Mutations at the interface of a minibinder and a Prevotellaceae helicase

The target was a helicase from Prevotellaceae: MTQADLVRLYFAKGDVYNSWSYCFNEQCPLAQECAHYLSVTYKKPEQTNGYAIYPDAYHDKKCEHFLQLRLIKMAYGFEKILDELKRKDEGSFRVHMTSYFGSNTSYYRYKLGQTGLVPEQQQYILQWCKGRGYTNMRFDRYTEEVNY

The starting minibinder was: NPRRSRAEILAELEDRIERALREFDQLLDDAFERGLTPAEIDARLAAILREAFPGYDPRLIEEALQRVLRRNPAYRSADYRRFPRILDEVLHQ

Predicted starting complex, target first:
Amino acid sequence: MTQADLVRLYFAKGDVYNSWSYCFNEQCPLAQECAHYLSVTYKKPEQTNGYAIYPDAYHDKKCEHFLQLRLIKMAYGFEKILDELKRKDEGSFRVHMTSYFGSNTSYYRYKLGQTGLVPEQQQYILQWCKGRGYTNMRFDRYTEEVNY
Amino acid sequence: NPRRSRAEILAELEDRIERALREFDQLLDDAFERGLTPAEIDARLAAILREAFPGYDPRLIEEALQRVLRRNPAYRSADYRRFPRILDEVLHQ
Repeated sequence: MTQADLVRLYFAKGDVYNSWSYCFNEQCPLAQECAHYLSVTYKKPEQTNGYAIYPDAYHDKKCEHFLQLRLIKMAYGFEKILDELKRKDEGSFRVHMTSYFGSNTSYYRYKLGQTGLVPEQQQYILQWCKGRGYTNMRFDRYTEEVNY
Repeated sequence: NPRRSRAEILAELEDRIERALREFDQLLDDAFERGLTPAEIDARLAAILREAFPGYDPRLIEEALQRVLRRNPAYRSADYRRFPRILDEVLHQ
């Protein structure tokens, strides 16, 4: 998918907050790969003021506001992983992941799939499992999300 | 009268955003345990955010928010999207 396709999907979902910054610098070398520039086509014509990224943001061959959307594979729940663990590993998994998520309640929110796991969190869990000999683990459910 | 630099203000605002996100995460725990409705979650989050940024420029708060979100993938997921939405509502009321 192109960056323009991802921006279209992101705006179609309606999840963009009111203070989204638009960039009008068509001369920017990064424009065709930047969500802030590509999103201008979705700005409502009646919106005549708001947040903008000024051309000065691009200097030294970079922009501090450069943003790309991507398709992120979200995971929900890790009960299938727990079902595959040997009894000796179940307790340590729970203790370790409770610390990782910050509380016992957060652990259950993620375990039961109420809160989604971003790829970084998925990798953390899978690497913990791999370090104990468990490969090819799968989370309970997957979805795709356009995000940055 | 000495004034704080833009960079110093943004650093403090980033800290305040991170603290508010931790309070929101605790609120999500409470919501899970107690079965709070989406409206109840929004109302409690708004109360947290009204108190988080006394006297700060909304434009700098928004910039600090973007800096924190860009470096924190977990807070960019759909489950945390009410945070920037409610913050925007609080800052523009």

All structures and binding changes described here were predicted by computation, not observed experimentally.

1. The binder received R to H at position 59 and L to R at position 69, helix 3 sites that had grazed target Y51 and Y148, respectively. Against the starting sequence, predicted binding gave a large advantage to that parent. The pose shifted, with H59 resting on target Y51 and R69 hydrogen bonding to Y148. Hydrogen bonds to target S19 and H65 were lost, perhaps outweighing these gains.

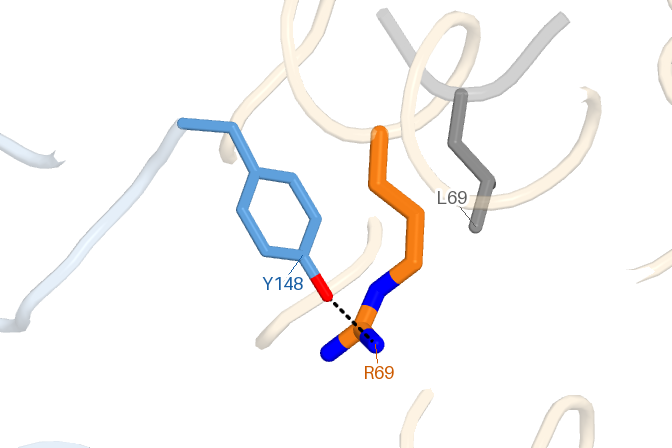
L to R at position 69 beside target Y148, with the old side chain gray, the new orange and the target blue. Throughout, dashed lines are the polar contacts of just the one model drawn; the text follows the consensus of the predictions, so the two can differ.

2. L to R at position 69 recurred with D to N at position 42, which lacked steady target contact, and H to F at position 92, which had brushed target Y51. Predicted affinity came out behind the parent sequence. R69 hydrogen bonded to target Y17, while N42 and F92 held no lasting contact, leaving the decline unexplained.

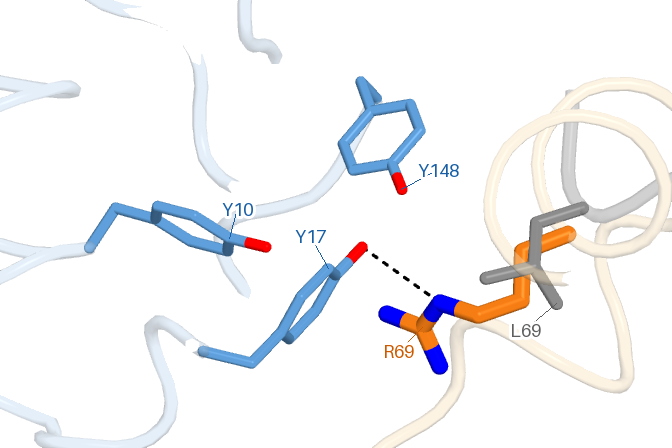
L to R at position 69, with target Y10, Y17 and Y148.

3. This trial combined L to F at position 28, E to A at position 33 and E to D at position 62. L28 had grazed target R109, and the glutamates had hydrogen bonded to T105 and S19, respectively. The set amounted to a large downgrade in predicted binding. No reliable pose emerged, possibly because removing one carboxylate and retracting another disrupted both bonds.

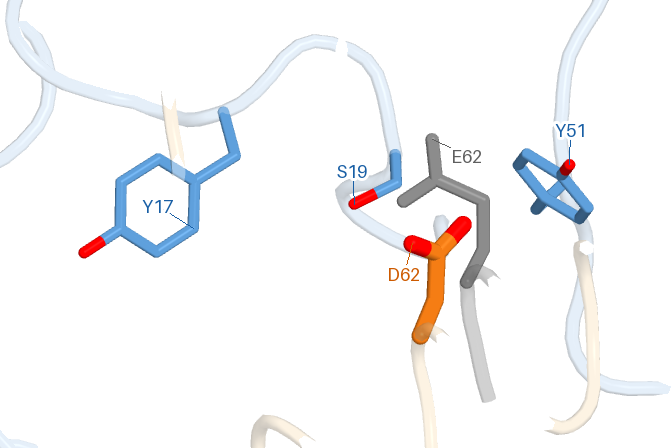
E to D at position 62, with target Y17, S19 and Y51.

4. Y to A at position 56, a loop site without steady contact, joined R to H at position 59 and H to F at position 92, both bordering target Y51. Following these mutations, the binder was predicted to bind more strongly, and it became the parent sequence. Only H59 gained contacts, packing against and hydrogen bonding to target Y51. Its compact polar ring may have suited tyrosine, although its contribution was not isolated.

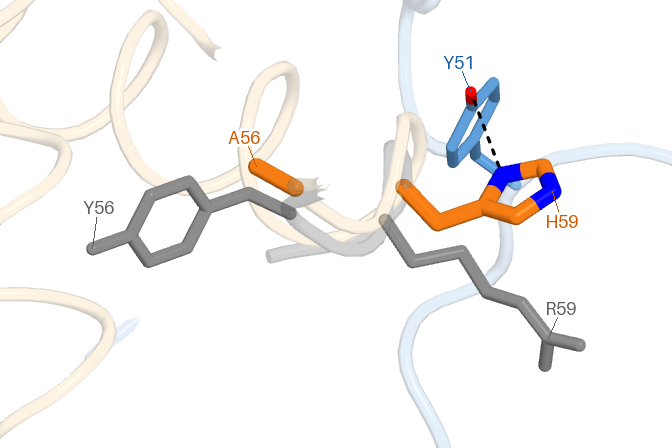
R to H at position 59 and Y to A at position 56, with target Y51.

5. The mutations were E to M at position 62, L to R at position 69 and A to Q at position 74. E62 had engaged target S19 and Y51, whereas the others made only glancing contacts. In predicted binding, the parent sequence held a large advantage. M62 lay against target Y17, and hydrogen bonds to S19, Y51 and H65 disappeared. R69 had now featured in three declines, suggesting that its charge or length fitted poorly.

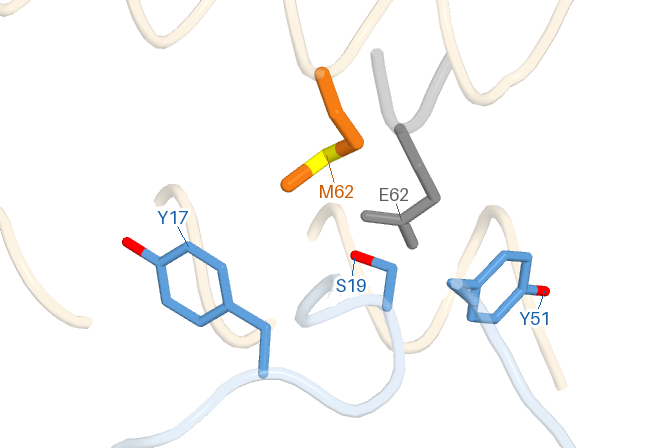
E to M at position 62, with target Y17, S19 and Y51.

6. Q to E at position 66, R to F at position 81 and D to N at position 88 altered residues touching target Y17, D15 and N18, respectively. Computed affinity fell far behind the parent sequence. The binder could not be placed reliably. Phenylalanine could not have preserved the salt bridge to target D15, one plausible cause.

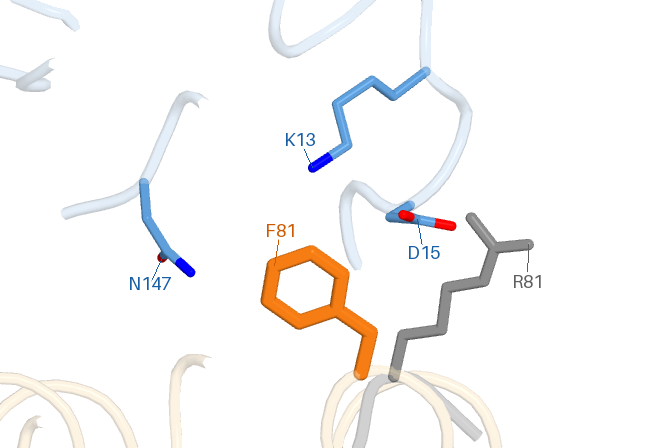
R to F at position 81, with target K13, D15 and N147.

7. L to F at position 28, which lay against target R109, accompanied R to F at position 76, a loop site bonded to target N147 and Y148. The pair represented a large predicted downgrade. F28 retained its contact, and F76 packed against target R70, I72, N147 and Y148 without hydrogen bonding. Added packing apparently failed to replace polar contacts, including the lost bond from binder H59 to target Y51.

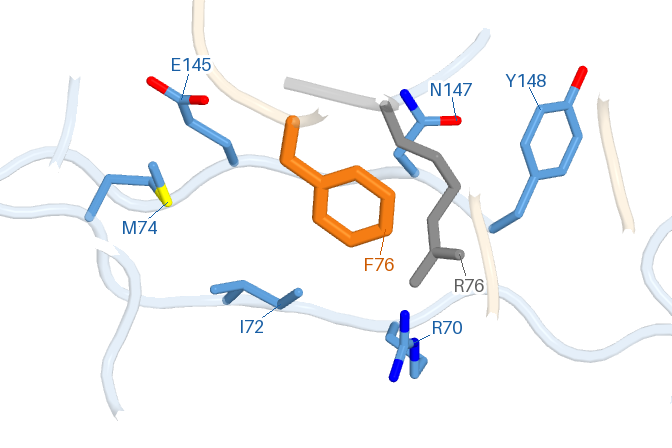
R to F at position 76, with target R70, I72, N147 and Y148.

8. This trial made F to L at position 32, R to E at position 70 and R to V at position 76. F32 had lain against target T105, Y108, R109 and Q114, binder R70 had bonded to target H36, E64 and H65, and binder R76 had held the target's C terminus. Afterward, the binder was expected to bind far more weakly. No dependable pose was found. Reduced aromatic packing and a new acid near target E64 were possible causes.

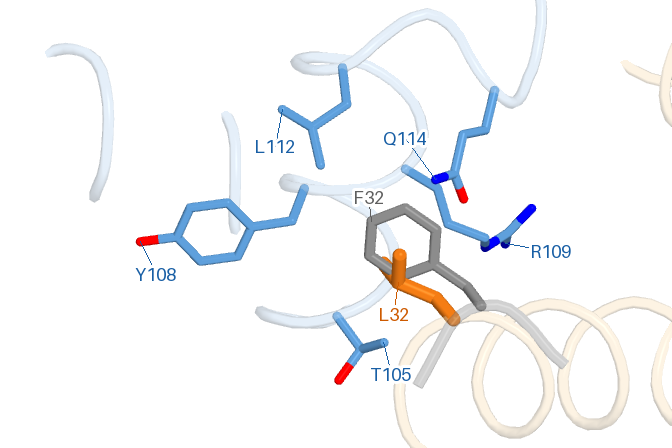
F to L at position 32, with target T105, Y108, R109 and Q114.

9. L to V at position 49, without steady contact, joined R to N at position 76, near target R70, and D to P at position 79, which had touched target T115 and G116. The predicted advantage went to the variant, which became the parent sequence. N76 hydrogen bonded to target N147, while P79 stayed against T115 but lost the G116 bond. Asparagine may have relieved charge repulsion while remaining polar, unlike phenylalanine or valine, and proline may have steadied the start of helix 4.

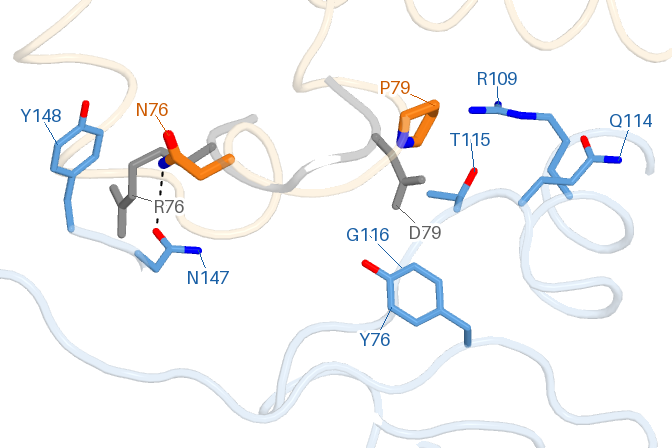
R to N at position 76 and D to P at position 79, with target T115, G116, N147 and Y148.

10. F to I at position 32 came with D to E at position 88 and F to L at position 92. F32 had covered the patch around target Y108, D88 had bonded to target N18, and F92 had skimmed Y51. Modelled affinity came out far behind the parent sequence. E88 reached the backbones of target N18 and S19, but I32 lost Y108, L112 and Q114. Isoleucine was probably too small to span that surface.

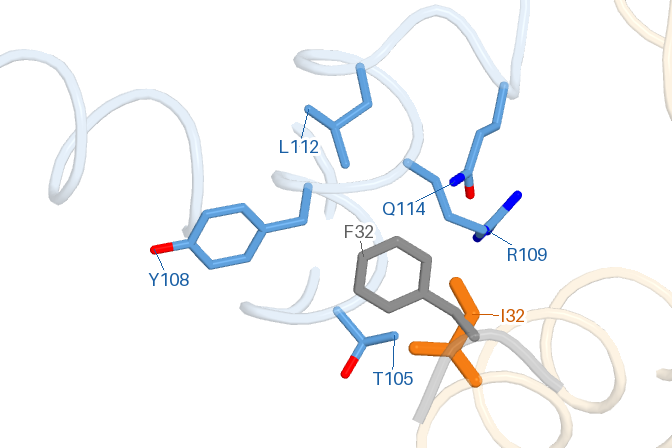
F to I at position 32, with target T105, Y108, R109, L112 and Q114.

11. The binder received D to S at position 29, L to N at position 65 and Y to V at position 80. D29 had bonded to target S103, S106 and R109, L65 lacked steady contact, and Y80 had rested on target T115. Predicted binding was sharply downgraded. The pose was unresolved, but serine could not have kept the salt bridge to target R109, and N65 might have disturbed the binder's fold.

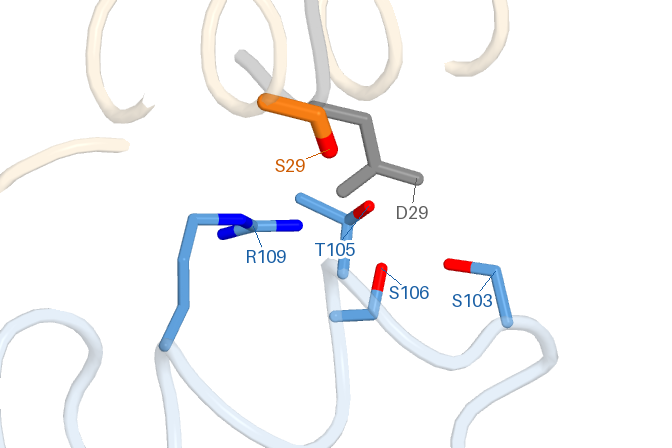
D to S at position 29, with target S103, T105, S106 and R109.

12. Helix 4 received P to V at position 79, R to Y at position 81 and P to V at position 84. The prolines had bordered target T115 and Y17, and R81 had formed salt bridges with target D15 and E145. Following these mutations, predicted binding was far weaker. The binder moved, bringing Y81 to target R70, I72 and N147, and V84 to Y148. As in trial 6, an aromatic at position 81 may have removed a charged anchor.

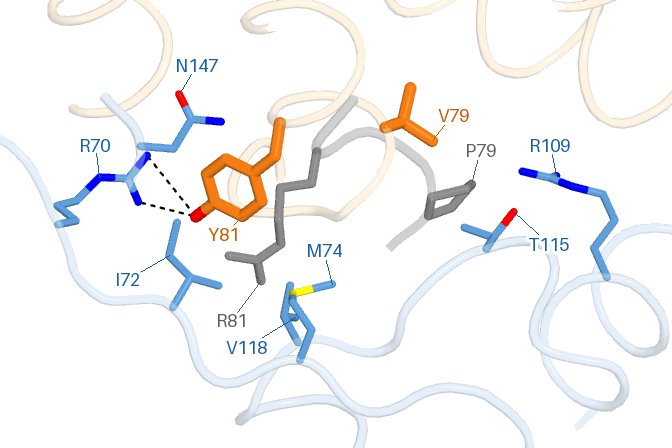
R to Y at position 81 and P to V at position 79, with target R70, I72, T115 and N147 and the old binder overlaid on the new pose.

13. E to A at position 33, E to S at position 62 and P to M at position 73 changed residues lying against target T105, S19 and I72, respectively. The predicted comparison favored the parent sequence. M73 added packing with target V118 and P119, and S62 bonded to the S19 backbone. However, A33 lost target T105 and binder N76 lost its bond to N147, which may have cost more.

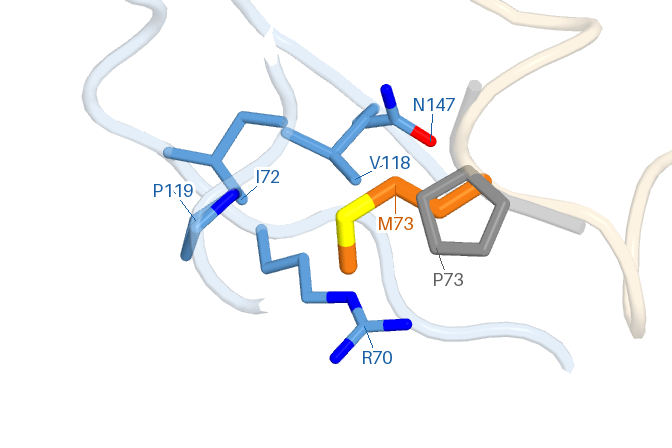
P to M at position 73, with target I72, V118, P119 and N147.

14. This trial combined S to W at position 77, Y to Q at position 80 and F to I at position 92. S77 had hydrogen bonded to target E145, while the aromatics had bordered T115 and Y51. Expected affinity trailed the parent sequence by a wide margin. W77 met target M74 and V118 without that bond, Q80 only skimmed T115, and I92 reached N18. Tryptophan's bulk may have displaced the loop, since binder P73 and N76 also lost contacts.

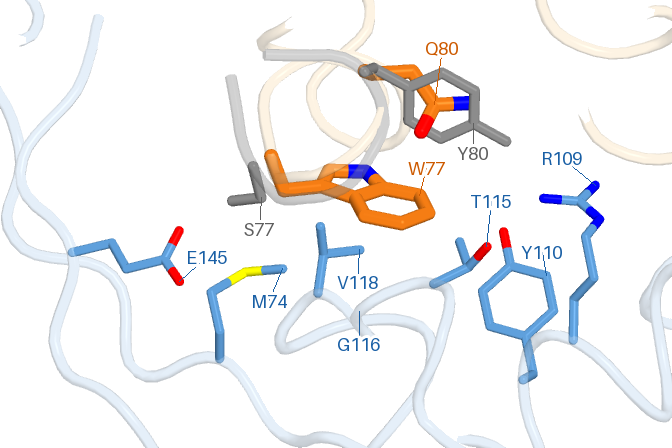
S to W at position 77 and Y to Q at position 80, with target M74, T115, V118 and E145.

15. L to F at position 28, A to W at position 74 and S to G at position 77 replaced neighbors of target R109, V118 and E145, respectively. The result was a large downgrade in computed binding. All three new residues made only faint contact, and hydrogen bonds to target E145, S103 and S19 vanished. Together with trial 14, this suggested that the serine hydroxyl mattered.

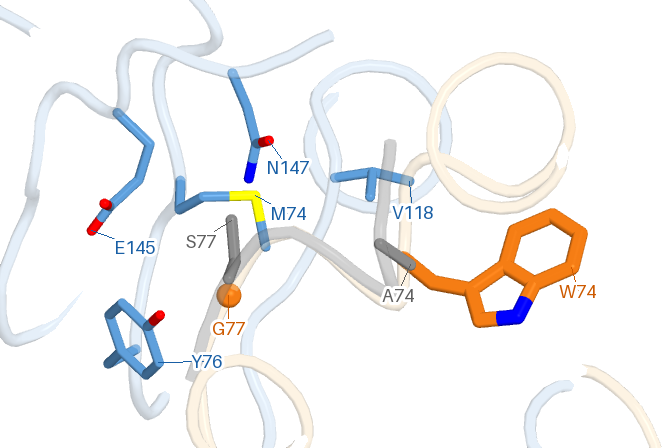
S to G at position 77 and A to W at position 74, with target M74, Y76, V118 and E145.

16. E to M at position 62 was paired with E to L at position 63. E62 had bonded to target S19, and E63 had sat near the similarly charged target E64. Following these mutations, the binder was predicted to bind more strongly and became the parent sequence. M62 lay against target Y17 and L63 against E64 and H65, while binder R6 gained a salt bridge to E64. Since M62 had also appeared in trial 5, replacing repulsion with packing at position 63 seemed the likelier explanation, though it was not tested alone.

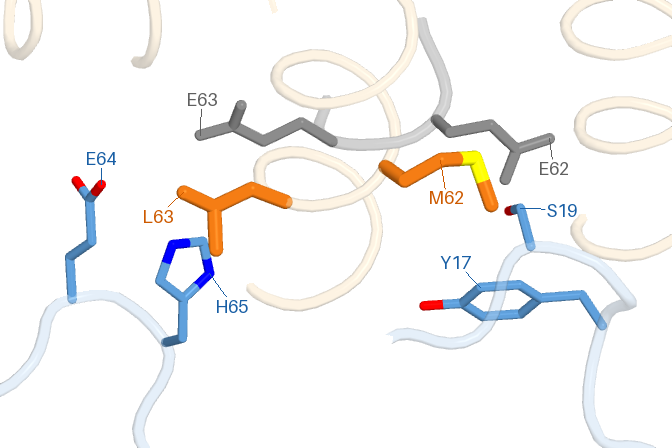
E to M at position 62 and E to L at position 63, with target Y17, S19, E64 and H65.

17. The mutations were D to L at position 25, L to I at position 28 and P to Y at position 79. D25 had formed a salt bridge with target R109, L28 had leaned on that arginine, and P79 had touched target T115. Predicted binding strongly favored the parent sequence. I28 kept its contact and Y79 bonded to target Q114, but L25 disengaged and binder F32 lost target Y108 and L112. The grip of helix 1 had probably loosened.

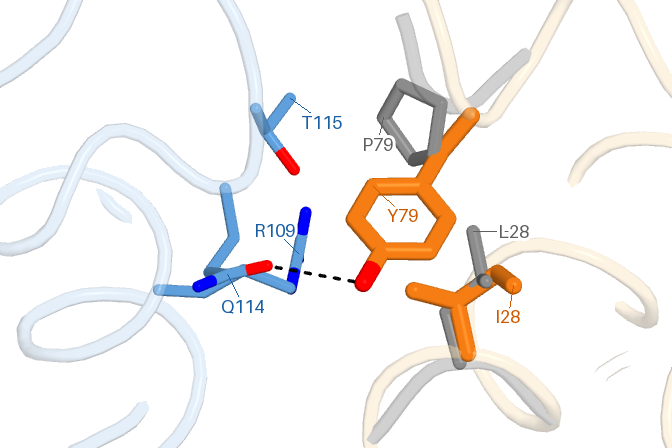
P to Y at position 79 and L to I at position 28, with target R109, Q114 and T115.

The best design carried the mutations of trials 4, 9 and 16 and was predicted to bind far better than the start: NPRRSRAEILAELEDRIERALREFDQLLDDAFERGLTPAEIDARLAAIVREAFPGADPHLIMLALQRVLRRNPAYNSAPYRRFPRILDEVLFQ

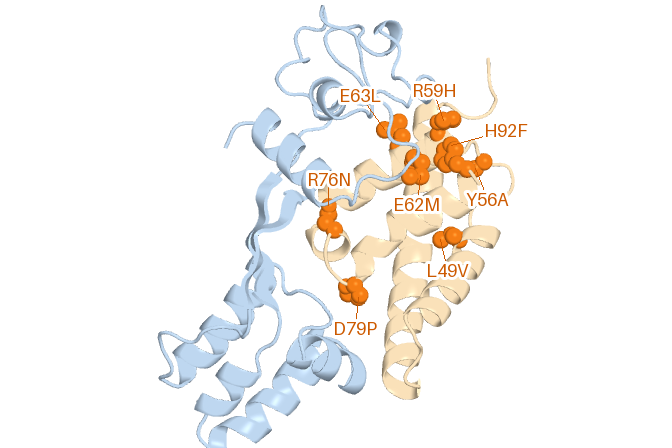
The final complex, with the target pale blue, the binder pale orange and side chains differing from the start as orange spheres.

Although mutations were always grouped, the predictions favored a recognizable interface. On binder helix 1, they favored acids at positions 25 and 29 facing target R109, a broad aromatic at 32 over target Y108 and L112, and glutamate at 33 for target T105. On helix 3, they favored histidine at 59 beside target Y51 and nonpolar side chains at 62, 63 and 69 against target Y17, E64 and Y148, with arginine retained at 70. In the following loop and helix 4, they favored small polar residues at 76 and 77 for target N147 and E145, proline at 79 and tyrosine at 80 against target T115, and arginine at 81 for target D15 and E145. They disfavored variants that removed these salt bridges, shrank position 32, placed arginine at 69, or introduced bulky aromatics at 28, 76, 77 or 79.